# Nanobody variants against a plasmid stabilization protein

The target is a plasmid stabilization protein from Thermodesulfobacteriota, possibly one domain of a longer protein. Proteins with this annotation often belong to bacterial toxin–antitoxin systems.

Target sequence: MVFQIIYTERAKKDLDELKADKSKKKILKAIIKSIKFLAQNPKHPSLKTHQYYSIAPVYPGQRVWEAYAQDKTPAAYRVFWCYGPKKNQITIISITPHP

The site combines a greasy helical surface (Leu15, Leu28, Ile32, Ile35, Ala39) with several lysines (Lys12, Lys19, Lys29, Lys36). Tyr7 and the N-terminal residues Val2, Phe3 and Gln4 complete it.

The binder is a nanobody of 125 residues, numbered sequentially here rather than by an antibody scheme.

Starting binder sequence: EVQLVESGGGLVQPGGSLRLSCAASGFTSTVYIMAWFRQAPGKEREGVSGIIPLIDETYYADSVKGRFTISSDNAKNTVYLQMNSLRPEDTAVYYCARLDNLTLDPLSPENMEYWGKGTLVTVSS

A model of the two together, with the target as the first chain:
């Protein structure tokens, strides 16, 4: 099943900030690659997907997950996401550097 | 309302050039694919070129590689197709299309979610 990707207003702002920073061109490409993997298979091993508790749920009954945009390193950008709102959809909540 | 508007079609001699434009309005998504398709009389609509404007990643059908160049101007929400070394077999109605799912083939017409009305390109002596 291929998921439709939905972006929150925060995720859109995060992407806009990355787009505006020319030094982030490579990481922006890596983030987009991770979102492509996420849409095809959220459990893909390269995403290192795991549950994340410090971000409030966006939809009732949905947990927040964390995926890595690069190798799992302290400097890697994280993609925070959840399933929904529809069954075939994934929502990108935020895209941030290392906490 | 969302809208895609093509322009720049016309009559050109073989070997000539044209630049097509596709202006997008009303869309809210940040991550998307824009693509050009074409349909000659009696033929199926086929993919020509695609771009992910956010990261400037481009795609081309083999038949147009080296002759056509897709580009985007994000400030104007506009995508361009520069067509050089035009041949009579490039004659077609050219359509701008949009897809908000990056995992689907950008050159497959069945994947597109939004379509423009098209602009006619005629390559003839």
């Amino acid at each position: 099943m291929v998921f439709q990707i939905i972006y929150t207003e925060r995720a859109k702002k995060d992407l806009d900030e990355l787009k505006a920073d020319k030094s982030k061109k490579k990481i922006l490409k890596a983030i987009i690659k991770s979102i492509k993997f996420l849409a095809q298979n959220p459990k893909h091993p390269s995403l290192k997907t795991h549950q994340y508790y410090s971000i409030a749920p966006v939809y009732p009954g949905q947990r927040v997950w964390e995926a890595y945009a690069q190798d799992k390193t302290p400097a890697a950008y994280r993609v925070f996401w959840c399933y929904g709102p529809k069954k075939n959809q994934i929502t990108i909540i935020s895209i941030t550097p290392h906490p | 309302e969302v809208q895609l508007v093509e322009s720049g079609g016309g009559l050109v001699q073989p070997g000539g050039s044209l630049r097509l434009s596709c202006a997008a309005s009303g869309f809210t998504s940040t991550v998307y694919i824009m693509a050009w398709f074409r349909q000659a009389p009696g033929k199926e609509r086929e993919g020509v070129s695609g771009i992910i404007p956010l990261i400037d990643e481009t795609y081309y059908a083999d038949s147009v590689k080296g002759r056509f160049t897709i580009s985007s101007d994000n400030a104007k929400n506009t995508v361009y197709l520069q067509m050089n070394s035009l041949r009579p077999e490039d004659t077609a109605v050219y359509y701008c299309a949009r897809l908000d799912n990056l995992t689907l083939d950008p050159l497959s017409p069945e994947n597109m979610e939004y379509w423009g009305k098209g602009t006619l390109v005629t390559v003839s002596s």

In the starting model, the binder's Val31 in CDR1 packed on the target's Tyr7. In CDR2, Leu54 and Ile55 covered Leu28 and Ile32, and Glu57 formed a salt bridge with Lys36. In CDR3, Asn101 hydrogen-bonded to the backbone of Phe3, Leu102 packed on Ile32 and Lys36, and Thr103 rested on Ala39.

No laboratory measurements were used: structures and binding effects alike are computational predictions. Each variant was built on the current lead and replaced it only if predicted to bind better.

## T28Q/V31W

Both mutations fell in CDR1. Val31 packed on the target's Tyr7, while Thr28 had no steady contact. Here T28Q/V31W was predicted to lower binding. The variant's placement was too uncertain for its contacts to be read. Tryptophan's much greater bulk may have been hard to fit, but the pair does not show which mutation mattered.

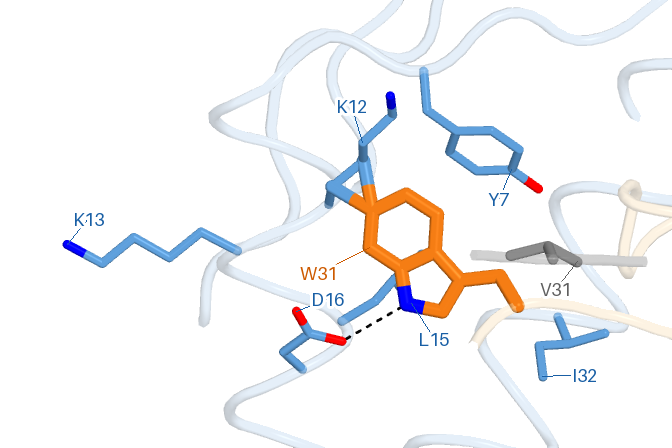
Close-up of V31W, with the old side chain in gray, the new one in orange and target residues, including Tyr7, Leu15 and Ile32, in blue. Throughout, dashed lines are the polar contacts of just the one model drawn; the discussion ignores those that don't recur across predictions.

## T30D

Thr30, also in CDR1, made only slight contact with the target's Lys12, Leu15 and Asp16. Predicted affinity for the T30D variant went down, and no reliable pose emerged. An acid might have been expected to suit Lys12, but repulsion from nearby Asp16 could have offset that.

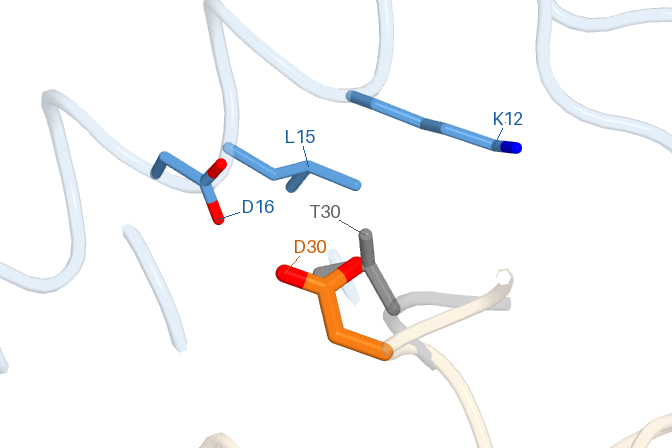
Close-up of T30D, laid onto the earlier design's pose, with target residues Lys12, Leu15 and Asp16.

## V31M

This mutation exchanged Val31, the residue packed on the target's Tyr7, for a longer, more flexible side chain. Our model suggested that V31M hindered recognition of the target. Its interface could not be resolved with confidence. Holding a flexible chain in place may carry a cost that compact valine avoids.

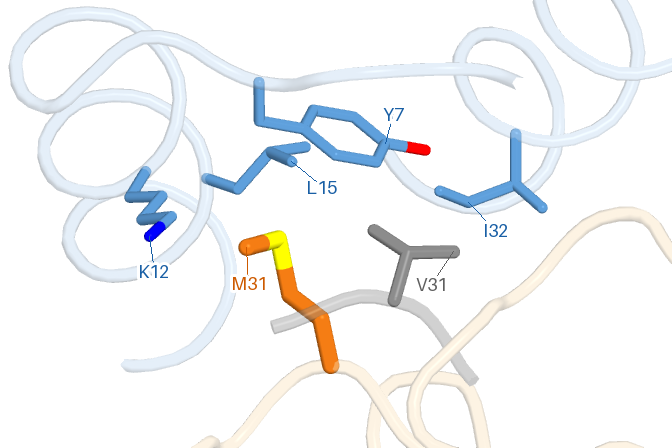
Close-up of V31M, with target residues Tyr7, Lys12, Leu15 and Ile32.

## V31I/T103D

One mutation enlarged Val31 slightly at Tyr7; the other put an acid at Thr103, the CDR3 residue resting on the target's Ala39. Here V31I/T103D was predicted to lower binding. The contacts remained unclear. A charge facing nonpolar Ala39 is a plausible problem, though the pair cannot separate the two effects.

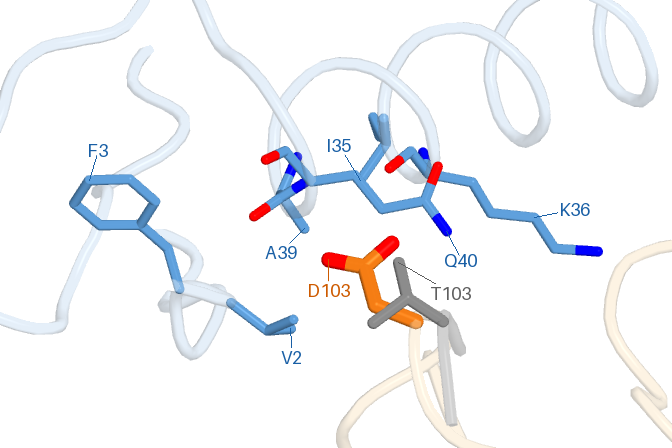
Close-up of T103D, laid onto the earlier design's pose, with target residues including Phe3, Lys36 and Ala39.

## V31Y/L54F

Two aliphatic residues became aromatic: Val31, at the target's Tyr7, and Leu54 in CDR2, which packed on Lys19, Leu28 and Ile32. Predicted affinity for the V31Y/L54F variant went down. The model gave no trustworthy arrangement. Two larger, rigid rings may have been difficult to accommodate together.

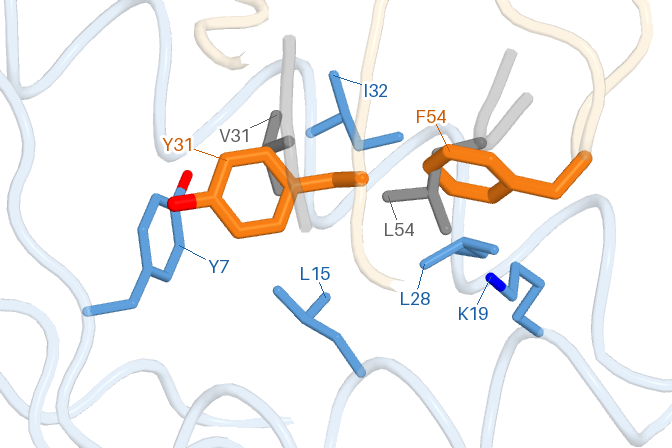
Close-up of V31Y and L54F, with target residues including Tyr7, Lys19, Leu28 and Ile32.

## V31Y/E57W

Here V31Y was paired with a change at Glu57, the CDR2 residue whose salt bridge held the target's Lys36. Our model suggested that V31Y/E57W hindered recognition of the target. Its pose was again uncertain. Tryptophan cannot replace glutamate's negative charge beside a lysine, a likely contributor, although V31Y may also have played a part.

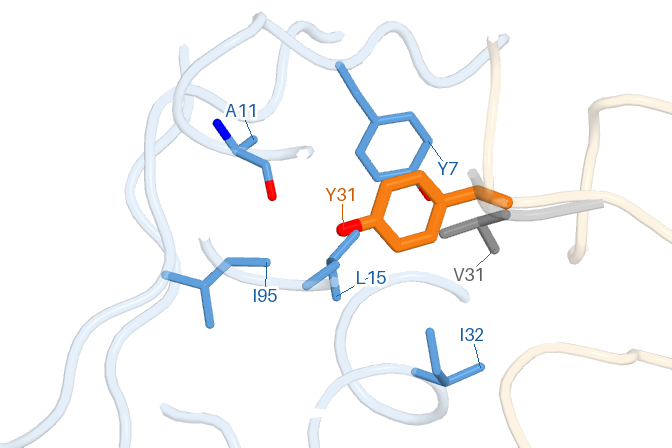
Close-up of V31Y, laid onto the earlier design's pose, with target residues including Tyr7, Leu15 and Ile32.

## L54W/E57Y

Both mutations placed aromatics in CDR2, replacing Leu54 on Lys19, Leu28 and Ile32, and Glu57 at Lys36. Here L54W/E57Y was predicted to lower binding. No dependable contacts could be assigned. The lost negative charge at position 57 may have hurt, but tryptophan's bulk at 54 cannot be ruled out.

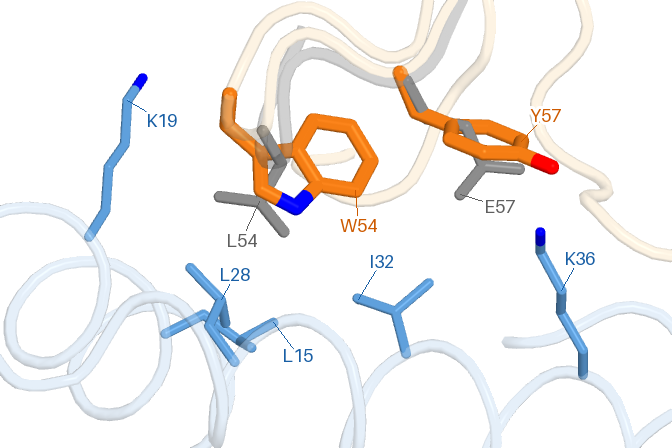
Close-up of L54W and E57Y, laid onto the earlier design's pose, with target residues including Lys19, Leu28 and Lys36.

## L102M/T103N

These CDR3 neighbors covered adjoining patches of the target: Leu102 packed on Ile32 and Lys36, Thr103 on Ala39. Predicted affinity for the L102M/T103N variant went down, without a settled pose. Asparagine is more polar than nonpolar Ala39 would be expected to favor, but methionine's flexibility could equally have contributed.

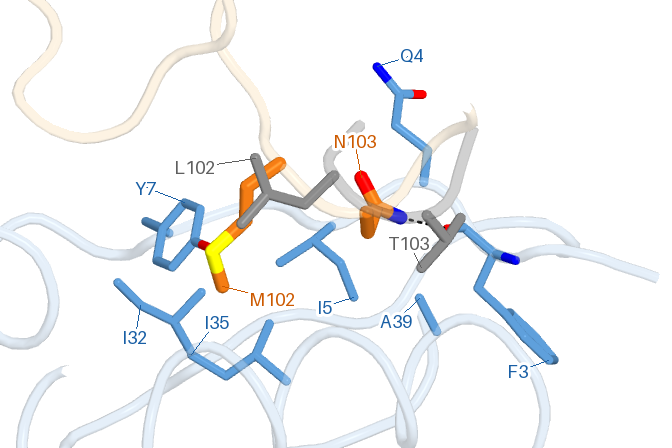
Close-up of L102M and T103N, with target residues including Phe3, Ile32 and Ala39.

## L54V

This single mutation shortened Leu54, which lay over the target's Lys19, Leu28 and Ile32. Our model suggested that L54V hindered recognition of the target. The new contacts could not be read confidently. Valine's shorter side chain probably covered less of this greasy patch.

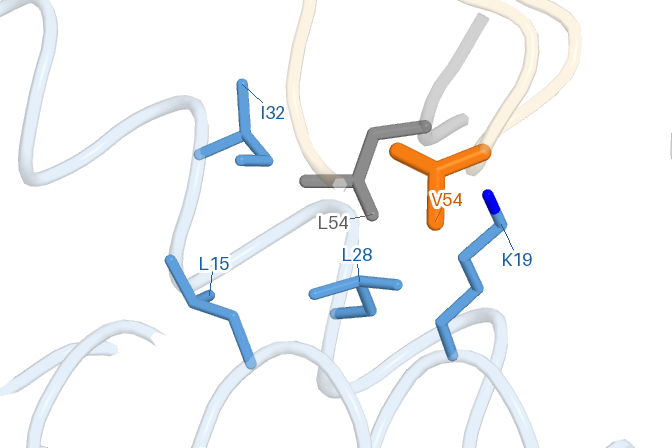
Close-up of L54V, with target residues Leu15, Lys19, Leu28 and Ile32.

## T30P

Thr30 was revisited, this time with proline replacing a residue that only grazed Lys12, Leu15 and Asp16. Here T30P was predicted to raise binding by a large margin, and it became the current lead.

Pro30 packed on the target's Tyr7, Lys12 and Leu15. The backbones of Pro53 and Leu54 gained hydrogen bonds to Lys19, while Glu57 lost its salt bridge with Lys36 and Leu102 its packing on Ile32. Proline's rigid, nonpolar ring likely suited the surface at Tyr7 and Leu15.

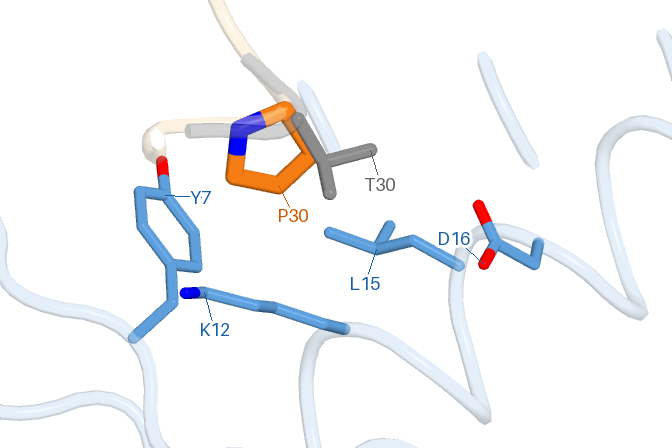
Close-up of T30P, with target residues Tyr7, Lys12, Leu15 and Asp16.

## I52A

Ile52 sits in CDR2 but made no steady contact with the target. Predicted affinity for the I52A variant went down sharply. Its pose was not reliable, and direct contacts do not explain the loss. Removing so much side-chain bulk may have weakened support for the loop from within the nanobody.

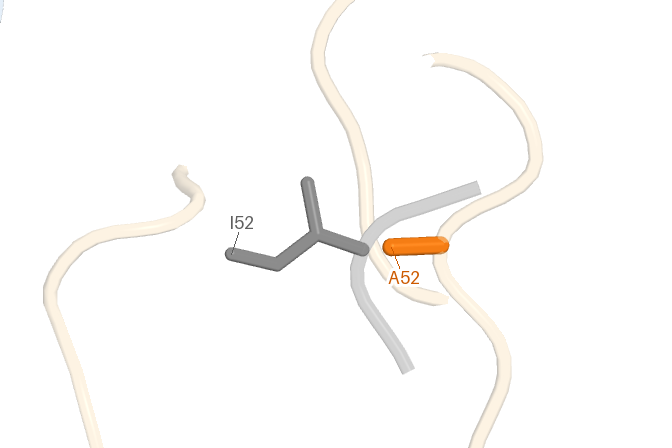
Close-up of I52A; no target residue is near enough to be drawn.

## L54Y/T103A

In the current lead, Leu54 packed on the target's Lys19, Leu28 and Ile32, with a backbone hydrogen bond to Lys19. Thr103 packed on Lys36 and Gln40. Our model suggested that L54Y/T103A enhanced recognition of the target, a clear gain that made it the current lead.

Tyr54 kept its packing on Lys19, and Ala103 packed on Ala39 and Gln40. Asn101 regained its hydrogen bond to the backbone of Phe3. The Lys19 backbone bonds from residues 53 and 54 gave way to one from Pro30, and Thr28 lost its own to Lys12. An aromatic ring near a lysine and a small nonpolar residue near Ala39 both make chemical sense, but their shares of the gain are unknown.

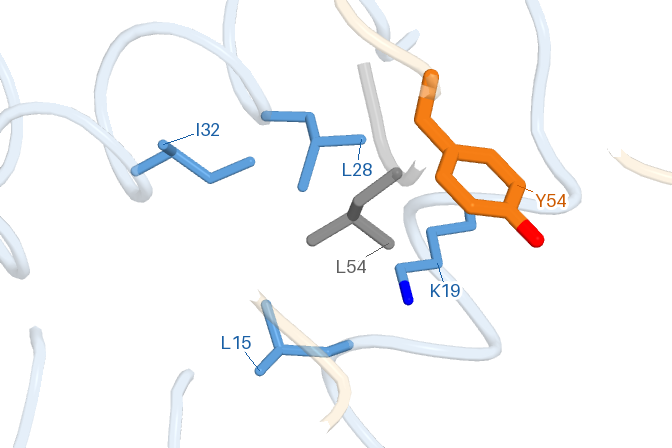
Close-up of L54Y, with target residues Leu15, Lys19, Leu28 and Ile32.

## S29E

Ser29, in CDR1, only skimmed the target's Tyr7. Here S29E was predicted to keep binding steady, so the lead did not change. Glu29 made similarly slight contact with Ile5 and Tyr7. With no salt bridge formed, the added charge had little obvious to gain.

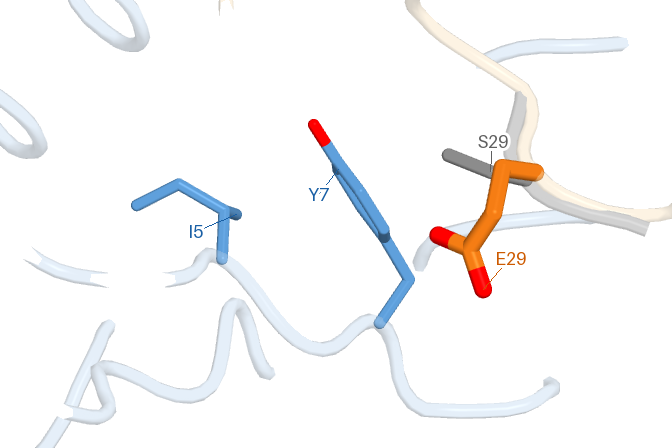
Close-up of S29E, with target residues Ile5 and Tyr7.

## N101L/L102P

Asn101 hydrogen-bonded to the backbone of the target's Phe3, and Leu102 packed on Ile32 and Lys36. Predicted affinity for the N101L/L102P variant went down. Leu101 made only weak contact with Phe3, Gln4 and Ile5, while Pro102 kept Lys36 but not Ile32. Leucine's side chain cannot make asparagine's hydrogen bond, a probable part of the loss; proline's share is unresolved.

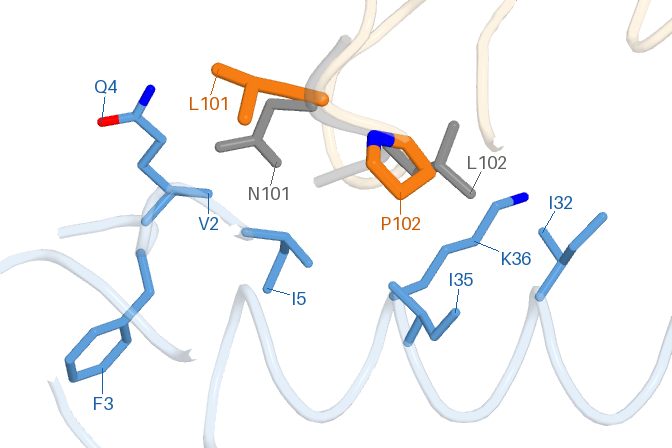
Close-up of N101L and L102P, with target residues including Phe3, Ile32 and Lys36.

## P30I/L102V

Pro30 packed on the target's Tyr7, Lys12 and Leu15, with a backbone hydrogen bond to Lys19; Leu102 covered Ile32 and Lys36. Our model suggested that P30I/L102V strongly hindered recognition of the target.

Ile30 shifted to Leu15, Lys19 and Leu28, losing the backbone bond, and Val102 kept only Lys36. Tyr54 gained packing on Leu28, and Glu57 and Tyr59 gained polar contacts with Lys36, while Asp56 lost a salt bridge with Lys25. The gains evidently did not compensate. Isoleucine lacks proline's rigid ring, and valine is shorter than leucine, but the two effects cannot be separated.

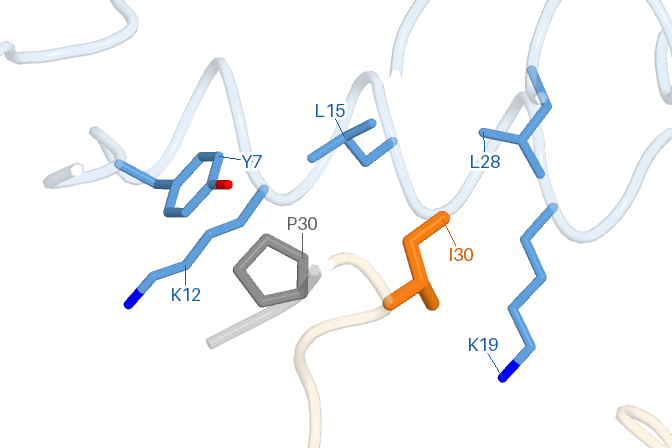
Close-up of P30I, with target residues including Tyr7, Lys12, Leu15 and Lys19.

## N101G

This mutation removed the side chain of Asn101, and with it the means of bonding to the backbone of the target's Phe3. Here N101G was predicted to lower binding severely. No confident arrangement was found. The missing hydrogen bond is a likely cause, perhaps worsened by glycine's flexibility.

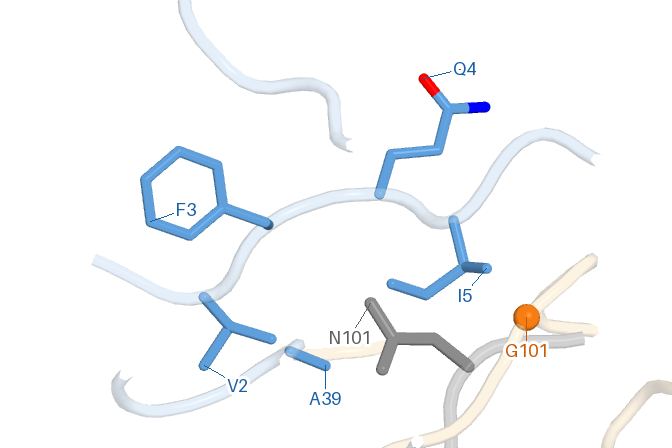
Close-up of N101G, with target residues including Val2, Phe3 and Ala39.

## I55T/Y59H

Ile55 packed on the target's Leu28, Lys29 and Ile32; Tyr59, also in CDR2, had no steady contact. Predicted affinity for the I55T/Y59H variant went up clearly, and it became the current lead.

Thr55 kept only Ile32, and His59 still had no steady contact. Tyr54 gained packing on Leu28, and Glu57 recovered its salt bridge with Lys36, while Asp56 lost one with Lys25. The smaller Thr55 may have let its neighbors settle better, though the contribution of Y59H is unknown.

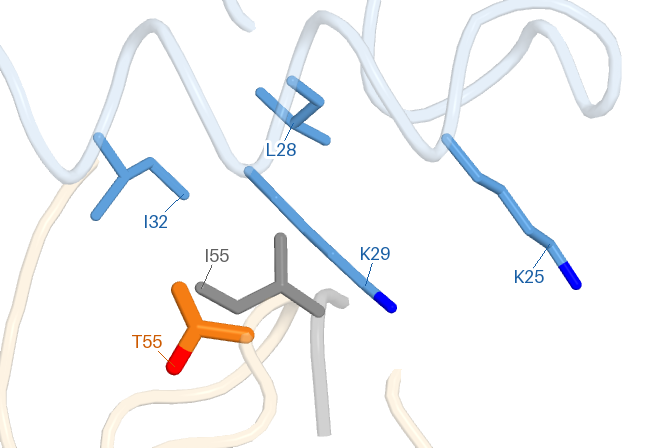
Close-up of I55T, with target residues Lys25, Leu28, Lys29 and Ile32.

## V31I

On this lead, Val31 packed on the target's Tyr7 and Ile32. Our model suggested that V31I did not affect recognition of the target, and the lead stayed in place. Ile31 kept both contacts and added Leu15. Isoleucine is only slightly larger than valine and similarly branched, which may explain the tolerance.

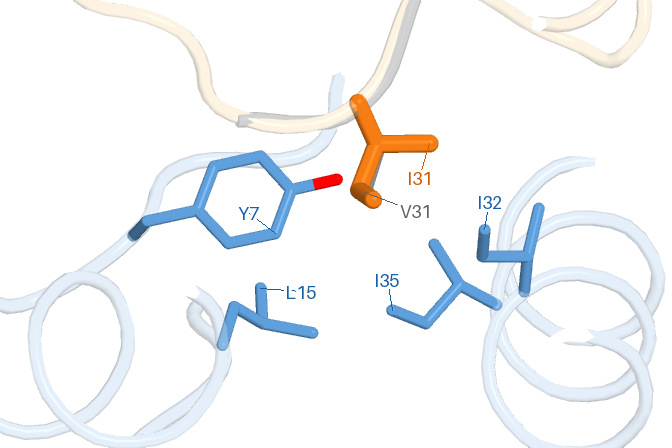
Close-up of V31I, with target residues Tyr7, Leu15, Ile32 and Ile35.

## V31M on the later lead

The same position was then tested with methionine, again replacing a valine packed on Tyr7 and Ile32. Here V31M was predicted to lower binding. Met31 kept both contacts and added Leu15 and Lys19; Thr55 gained Lys29, but Ala103 lost Val2. The contact changes do not clearly explain the loss, though methionine's flexibility may have outweighed its extra reach.

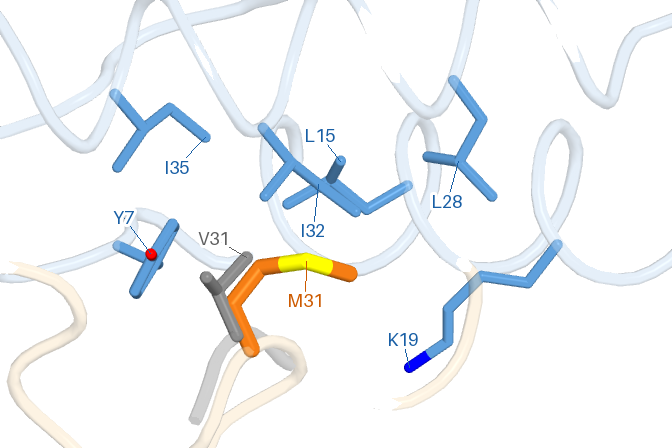
Close-up of V31M, with target residues including Tyr7, Leu15, Lys19 and Ile32.

## The overall best design

The I55T/Y59H variant remained the best, with predicted binding far better than the start. It carried T30P, L54Y, I55T, Y59H and T103A.

Final binder sequence: EVQLVESGGGLVQPGGSLRLSCAASGFTSPVYIMAWFRQAPGKEREGVSGIIPYTDETHYADSVKGRFTISSDNAKNTVYLQMNSLRPEDTAVYYCARLDNLALDPLSPENMEYWGKGTLVTVSS

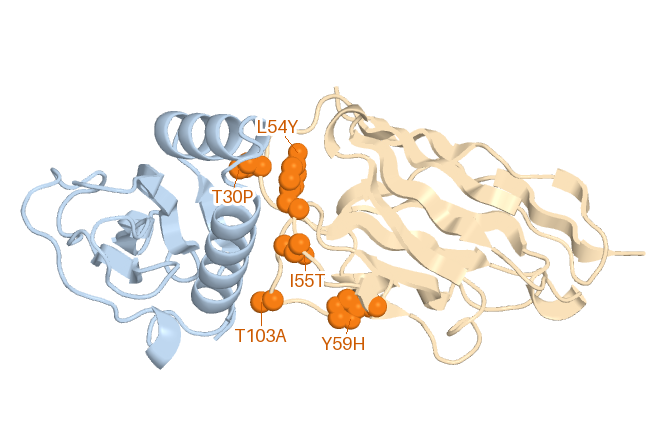
The whole final complex, with the target in pale blue, the binder in pale orange and the side chains that differ from the start as orange spheres.

## What this target wants from a binder

The predictions favor a compact, nonpolar CDR1 against Tyr7 and Leu15. Proline at position 30 had the clearest support, whereas aspartate did worse, as did isoleucine when paired with L102V. Position 31 suited valine, with isoleucine tolerated in the later lead. Methionine did worse both times, and the larger aromatics appeared only in losing pairs.

In CDR2, position 54 needs reach over Lys19 and Leu28: valine fell short, while tyrosine succeeded alongside T103A. Threonine at 55 came with a gain, but only together with Y59H. Acids at 56 and 57 can pair with Lys29 and Lys36, and replacing Glu57 with an aromatic featured only in losing pairs. Ile52 is worth keeping despite its lack of target contact.

In CDR3, Asn101 should stay for its hydrogen bond to the backbone of Phe3. Leu102 is best retained, since every replacement belonged to a losing pair. Position 103 appears to prefer a small, nonpolar residue beside Ala39: alanine was part of a gain, aspartate and asparagine of losses. These lessons remain predictions, and those drawn from paired mutations are the least certain.